# Shaping a nanobody against a Bacillaceae histone deacetylase

The target is a Bacillaceae protein annotated as a histone deacetylase, possibly just one domain of it.

Target sequence: MSGSNLVWYASYGSNLDRNRFLCYIEGGTPTGSSKKEVGCRDKTHPLMEKEIIIPHTLYFAKNADRWNNGGVAFIGHGINNEENTLGRMYLITDEQFKDLVCQENNQISIHMDLEEVIKEQSSTFRKSWYGHIVYLGEQDQHPIFTFTSYWDLREVCYQIPSDEYLSTIIRGIKSTYKISDEDLLTYIMSKEGIKGKLSKEHIANLL

The binder is a nanobody with three variable loops, CDR1 to CDR3, on a supporting framework.

Starting sequence: QVQLVESGGGLVQPGRSLRLSCAASGYIFNIYYMAWYRQAPGKQRELVASITINGNIKYADSVKGRFTISRDNGKNTVYLQMNSLKPEDTAVYYCNVFKFAYWGQGTQVTVSS

The site on the target spans strands that include Lys50 to Ile54, a loop from Asn81 to Asn84, and a loop and helix between Tyr177 and Lys191. Numbering is sequential along each chain, not by an antibody scheme. All structures and binding effects here are inferred by computation, not observed. Each round alters the binder in the best design so far and is compared with that design.

## Round 1

Q: Does p.Tyr33Ser impair binding?

A: Yes, predicted binding is impaired. In CDR1, Tyr33 packs against target Asn84, whereas the serine variant has no reliable placement. Serine keeps a hydroxyl but probably lacks the reach and surface of the ring. Tyr33 stays.

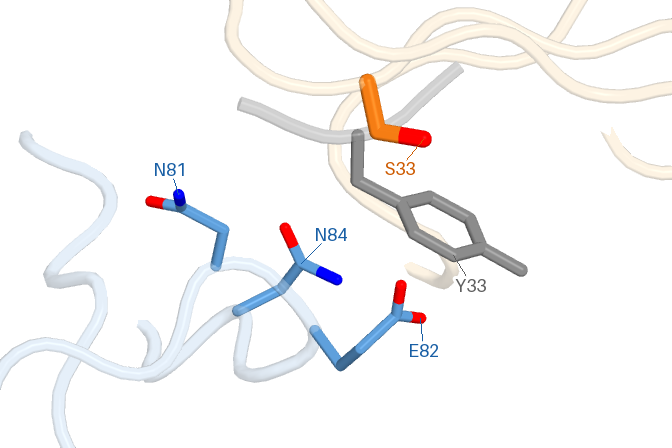
Binder p.Tyr33Ser near target Asn81, Glu82 and Asn84, with the old side chain gray, the new one orange and target residues blue. Only one of the repeated predictions is pictured each time, with dashes for its possible hydrogen bonds; the discussion ignores those that don't recur across predictions.

## Round 2

Q: Do p.Phe29Ile, p.Tyr33Leu and p.Phe98Tyr bring about stronger binding?

A: No, predicted binding weakens. Phe29 in CDR1 rests on target Ile52, Met89, Gln139 and Ile144. Tyr33 meets target Asn84, and Phe98 in CDR3 meets target Ile53 and Asn84. The variant's position is uncertain, and blame cannot be divided among the substitutions. All are dropped.

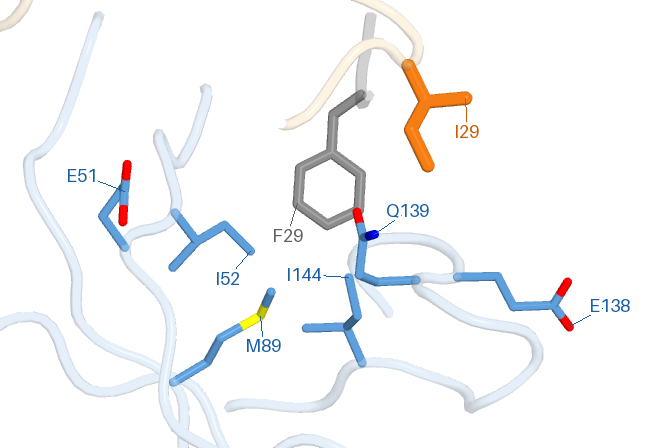
Binder p.Phe29Ile near target Ile52, Met89, Gln139 and Ile144.

## Round 3

Q: Is p.Lys58Asn a gain-of-affinity substitution?

A: No, it reduces predicted affinity. Lys58 in CDR2 forms a salt bridge with target Glu82. Shorter, uncharged asparagine cannot make that ion pair, which may explain why no dependable binding arrangement emerges. The starting design stands.

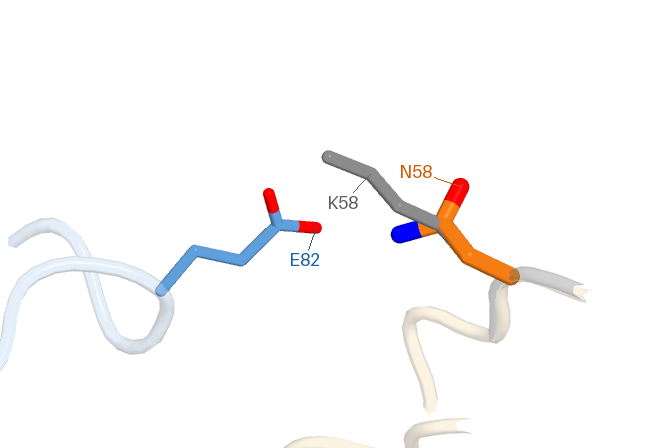
Binder p.Lys58Asn, overlaid on the earlier pose, near target Glu82.

## Round 4

Q: Are p.Tyr27Lys, p.Phe29Leu and p.Tyr32Leu an upgrade?

A: No, a predicted downgrade. Tyr27 hydrogen-bonds to the backbone of target Ile53, Phe29 covers the patch around target Ile52, and Tyr32 lies against target Pro55 and Asn81. Without these CDR1 rings, the binder cannot be placed with confidence, though no single loss is shown to be responsible. The set is discarded.

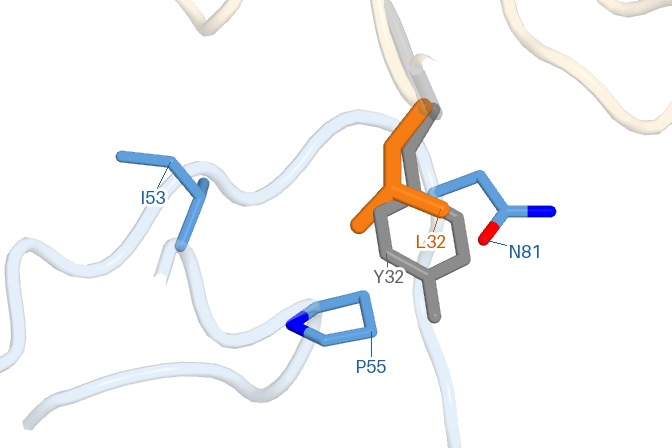
Binder p.Tyr32Leu, overlaid on the earlier pose, near target Ile53, Pro55 and Asn81.

## Round 5

Q: How is binding affected by p.Lys58Asn with p.Phe100Tyr?

A: Positively, by prediction. Asn58 gives up the salt bridge and only grazes target Glu82. In CDR3, Tyr100 retains phenylalanine's packing on target Thr186 and Tyr187, adds packing on Asn84, and hydrogen-bonds to Ser190.

Since Asn58 alone fares worse in round 3, the gain probably comes from tyrosine, whose hydroxyl adds a polar link without sacrificing the ring. Both substitutions enter the best design so far.

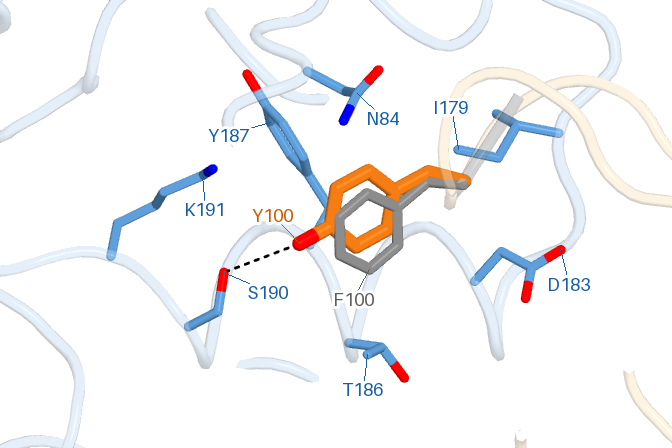
Binder p.Phe100Tyr near target Asn84, Thr186, Tyr187 and Ser190.

## Round 6

Q: Do p.Tyr27Ser, p.Tyr33Phe and p.Asn56Gln impair binding?

A: Yes, predicted binding is severely impaired. Beforehand, Tyr27 only brushes target Ile52 and Ile53, Tyr33 packs on target Asn84, and Asn56 in CDR2 skims target Glu82. The variant has no convincing fit. These modest contacts do not identify a cause, and nothing is kept.

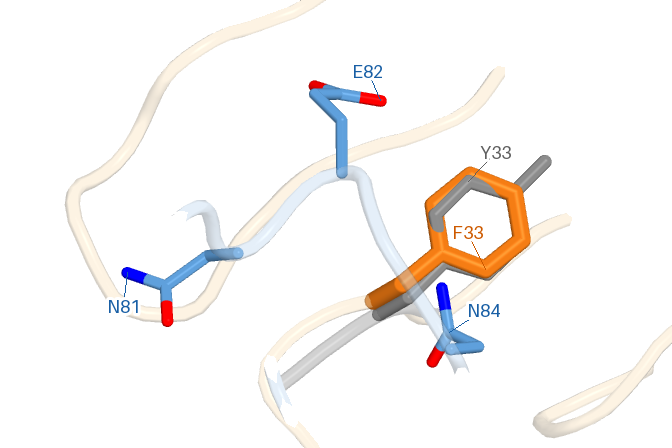
Binder p.Tyr33Phe, overlaid on the earlier pose, near target Asn81, Glu82 and Asn84.

## Round 7

Q: Does p.Tyr27Phe bring about stronger binding?

A: No, predicted binding weakens sharply. Only a hydroxyl is removed, from a residue in faint contact with target Ile52 and Ile53, yet the modelled complex becomes unreliable. The contacts do not explain so large an effect. The round 5 design stands.

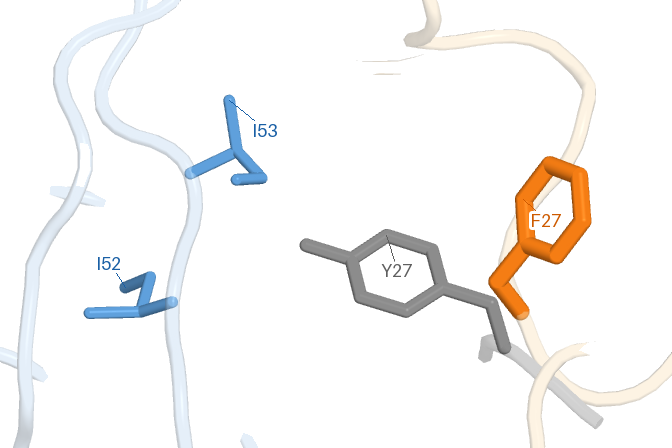
Binder p.Tyr27Phe, overlaid on the earlier pose, near target Ile52 and Ile53.

## Round 8

Q: Is p.Phe98Asn a gain-of-affinity substitution?

A: No, it greatly reduces predicted affinity. Phe98 packs against target Ile53, while the asparagine variant finds no clear position. A small polar amide is probably a poor replacement for a ring covering a hydrophobic side chain. Phe98 stays.

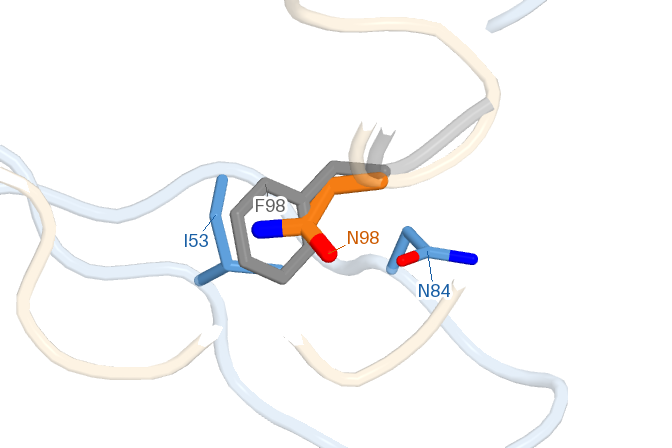
Binder p.Phe98Asn near target Ile53 and Asn84.

## Round 9

Q: Is p.Phe29Leu an upgrade?

A: Yes, a predicted upgrade. Leucine keeps the packing on target Ile52 and Ile144 but loses phenylalanine's contacts with Met89 and Gln139. Reduced contact does not itself explain a gain, although a smaller side chain may let CDR1 settle more comfortably. Leu29, rejected as part of a group in round 4, is carried forward.

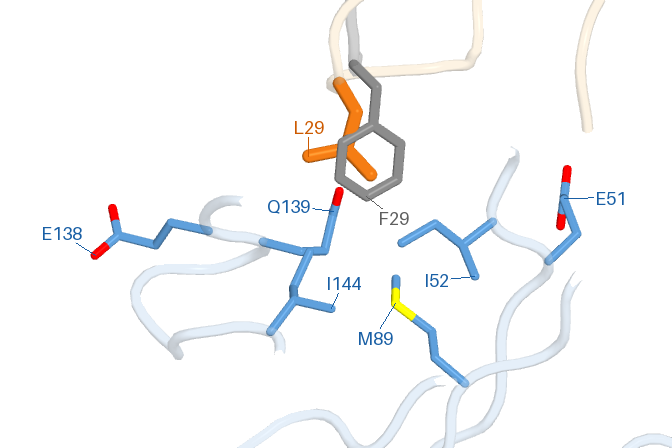
Binder p.Phe29Leu near target Ile52, Met89, Gln139 and Ile144.

## Round 10

Q: How is binding affected by p.Ile53His with p.Lys99Asn?

A: Very negatively, by prediction. The binder's own Ile53, in CDR2, hardly reaches target Asn81, while Lys99 in CDR3 packs on target Asn84. The variant cannot be positioned reliably. Shortening the lysine may forfeit useful packing, but the histidine could equally be responsible. Neither is adopted.

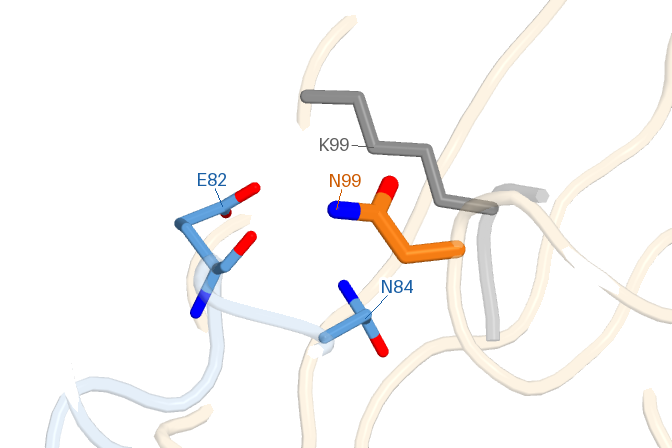
Binder p.Lys99Asn, overlaid on the earlier pose, near target Glu82 and Asn84.

## Round 11

Q: Do p.Tyr27Phe, p.Tyr32Phe and p.Asn54Asp impair binding?

A: No, they greatly improve predicted binding. Tyr27, which in the round 9 design again hydrogen-bonds to the backbone of target Ile53, gives way to a phenylalanine with no stable target contact. Phe32 keeps the packing on target Pro55 and Asn81 and extends it to Ile53 and Asn84. In CDR2, Asp54 turns a glancing contact with target Asn81 into a hydrogen bond, a natural pairing of carboxylate and amide.

Elsewhere, binder Tyr33 now packs on target Glu82 and binder Asn58 hydrogen-bonds to it, while binder Leu29 leaves target Ile144. Phe27 alone fares badly in round 7, so Phe32, Asp54 or the changed context probably supplies the benefit. All three substitutions are carried forward.

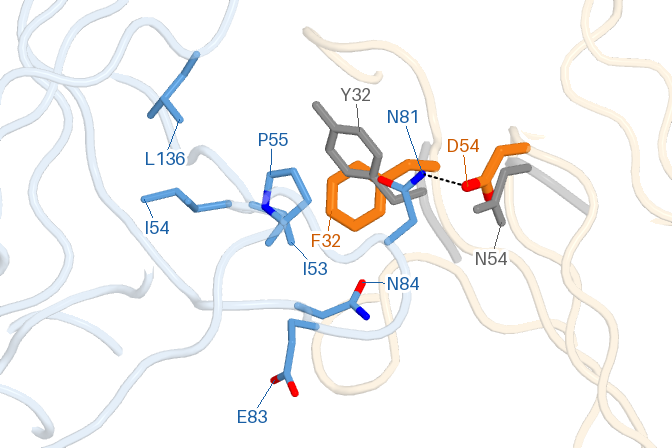
Binder p.Tyr32Phe and p.Asn54Asp near target Ile53, Pro55, Asn81 and Asn84.

## Round 12

Q: Do p.Ser50Thr, p.Asn58Ile and p.Ala101Tyr bring about stronger binding?

A: No, predicted binding is much weaker. In CDR2, Ser50 lies at the fringe of target Glu82 and Asn58 hydrogen-bonds to it. Ala101 in CDR3 sits against target Tyr177. Isoleucine's side chain cannot hydrogen-bond, and tyrosine may crowd the space alanine occupies. Either could account for the variant's uncertain placement, and the set is rejected.

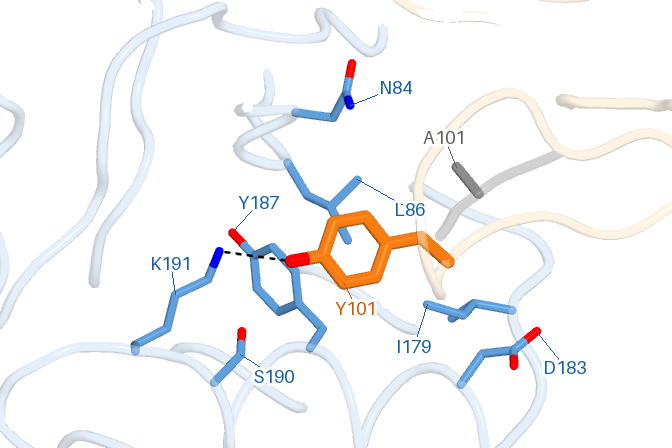
Binder p.Ala101Tyr near target Asn84, Leu86, Ile179, Asp183 and Tyr187.

## Round 13

Q: Are p.Leu29Ala, p.Phe98Ile and p.Tyr100Ile gain-of-affinity substitutions?

A: No, together they sharply reduce predicted affinity. They shrink the side chains covering target Ile52, Ile53 and the Thr186–Tyr187 surface, respectively, and remove the hydroxyl that reaches target Ser190. No trustworthy arrangement remains, plausibly because several supports go at once. The round 11 design stands.

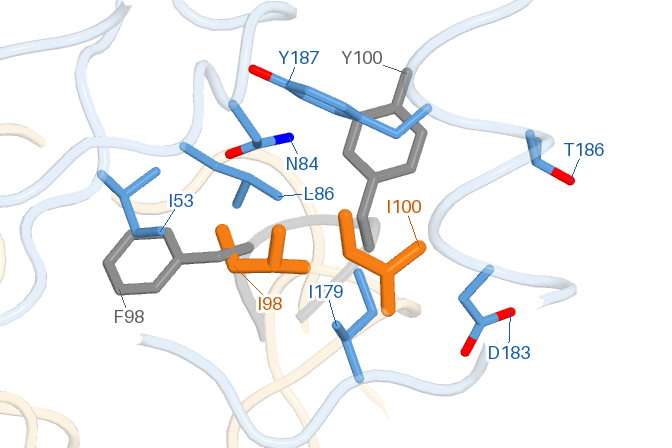
Binder p.Tyr100Ile and p.Phe98Ile near target Ile53, Asn84, Thr186 and Tyr187.

## Round 14

Q: Is p.Asp54Arg an upgrade?

A: No, a large predicted downgrade. Asp54 hydrogen-bonds to target Asn81, whereas the arginine variant has no well-defined fit. Arginine is much longer, oppositely charged and a hydrogen-bond donor, so it probably cannot take over a short acceptor's role. Asp54 stays.

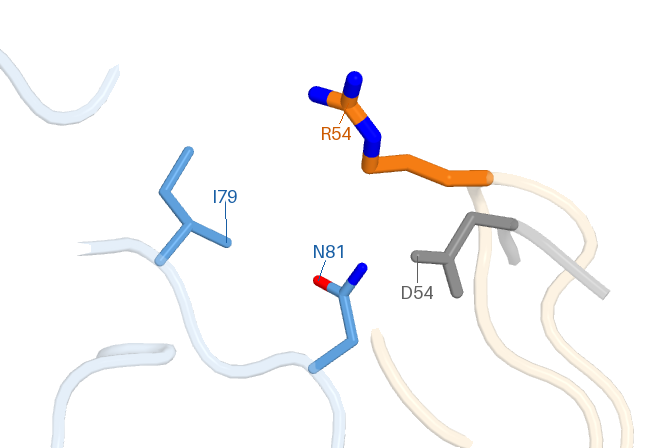
Binder p.Asp54Arg near target Ile79 and Asn81.

## Round 15

Q: How is binding affected by p.Leu29Gln?

A: Positively, by prediction. Leucine packs on target Ile52, while glutamine packs on target Ile53 and hydrogen-bonds to its backbone. Binder Lys99 also gains a hydrogen bond to the backbone of target Glu82. An exposed stretch of strand backbone offers polar partners that a hydrocarbon side chain cannot use, which may be glutamine's advantage. Gln29 joins the best design so far.

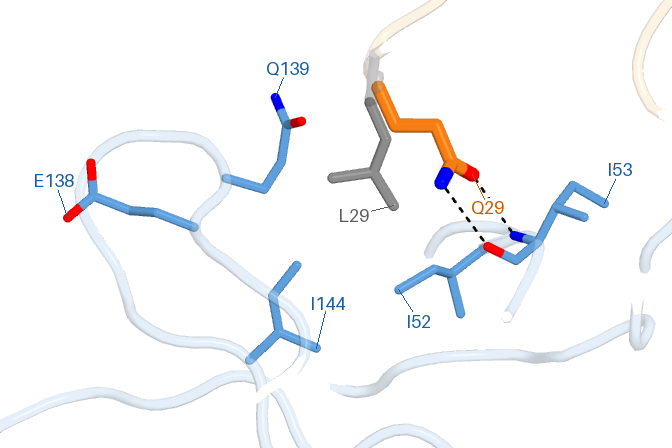
Binder p.Leu29Gln near target Ile52, Ile53, Gln139 and Ile144.

## Round 16

Q: Does p.Tyr100Leu impair binding?

A: Yes, predicted binding is heavily impaired. Tyr100 packs on target Asn84, Thr186 and Tyr187 and hydrogen-bonds to Ser190. With leucine, the binder's placement is in doubt. Hydrophobic character alone seems insufficient without the ring and hydroxyl. Tyr100 stays.

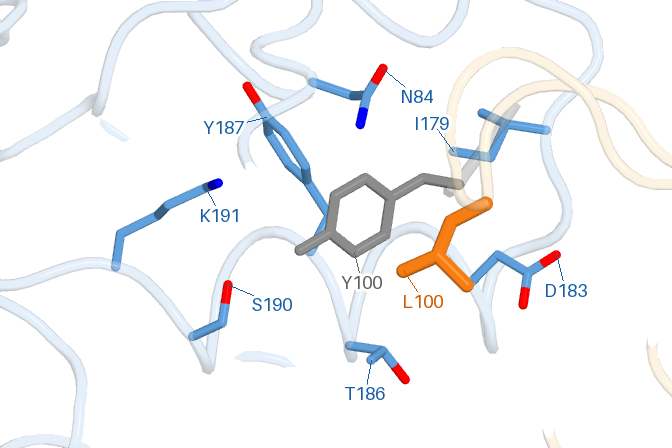
Binder p.Tyr100Leu near target Asn84, Thr186, Tyr187 and Ser190.

## The resulting design

The round 15 design is the best overall, with a confidently modelled interface and far better predicted binding than the start. It carries p.Tyr27Phe, p.Phe29Gln, p.Tyr32Phe, p.Asn54Asp, p.Lys58Asn and p.Phe100Tyr.

Final sequence: QVQLVESGGGLVQPGRSLRLSCAASGFIQNIFYMAWYRQAPGKQRELVASITIDGNINYADSVKGRFTISRDNGKNTVYLQMNSLKPEDTAVYYCNVFKYAYWGQGTQVTVSS

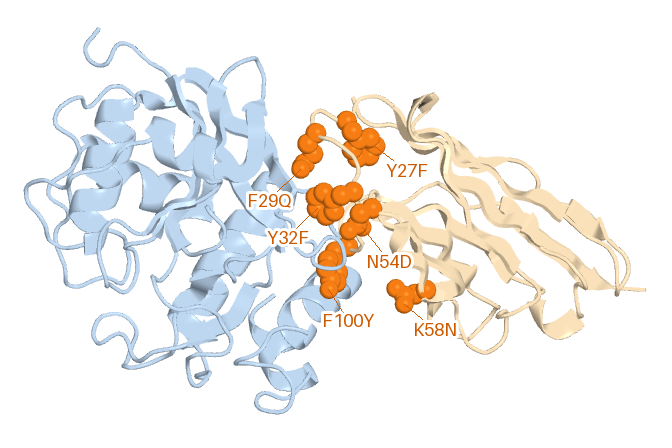
The whole final complex, with the target pale blue, the binder pale orange and side chains that differ from the start as orange spheres.

## What this target wants

At the target's helix, the predictions favor tyrosine at binder position 100, with a ring for Thr186 and Tyr187 and a hydroxyl for Ser190. Around target Ile53, they favor binder Phe32 and Phe98 for packing and Gln29 for a backbone hydrogen bond.

The target's Asn81–Asn84 loop suits short polar partners: binder Asp54 for Asn81, and binder Asn56 and Asn58 for Glu82. Binder Tyr33 and Lys99 pack against the same loop.

Further modelled support, never varied alone, comes from binder Ile28 on target Lys50 and Gln139, binder Ala101 and Tyr102 on target Tyr177, and Tyr102's hydrogen bond to target Glu51. Framework Arg45 and Trp103 engage target Asp183.

The predictions argue against serine at binder position 33, asparagine at 98, arginine at 54 and leucine at 100. They also favor judging substitutions in context, since binder Phe27 and Asn58 each fare worse alone yet belong to combinations that improve the design.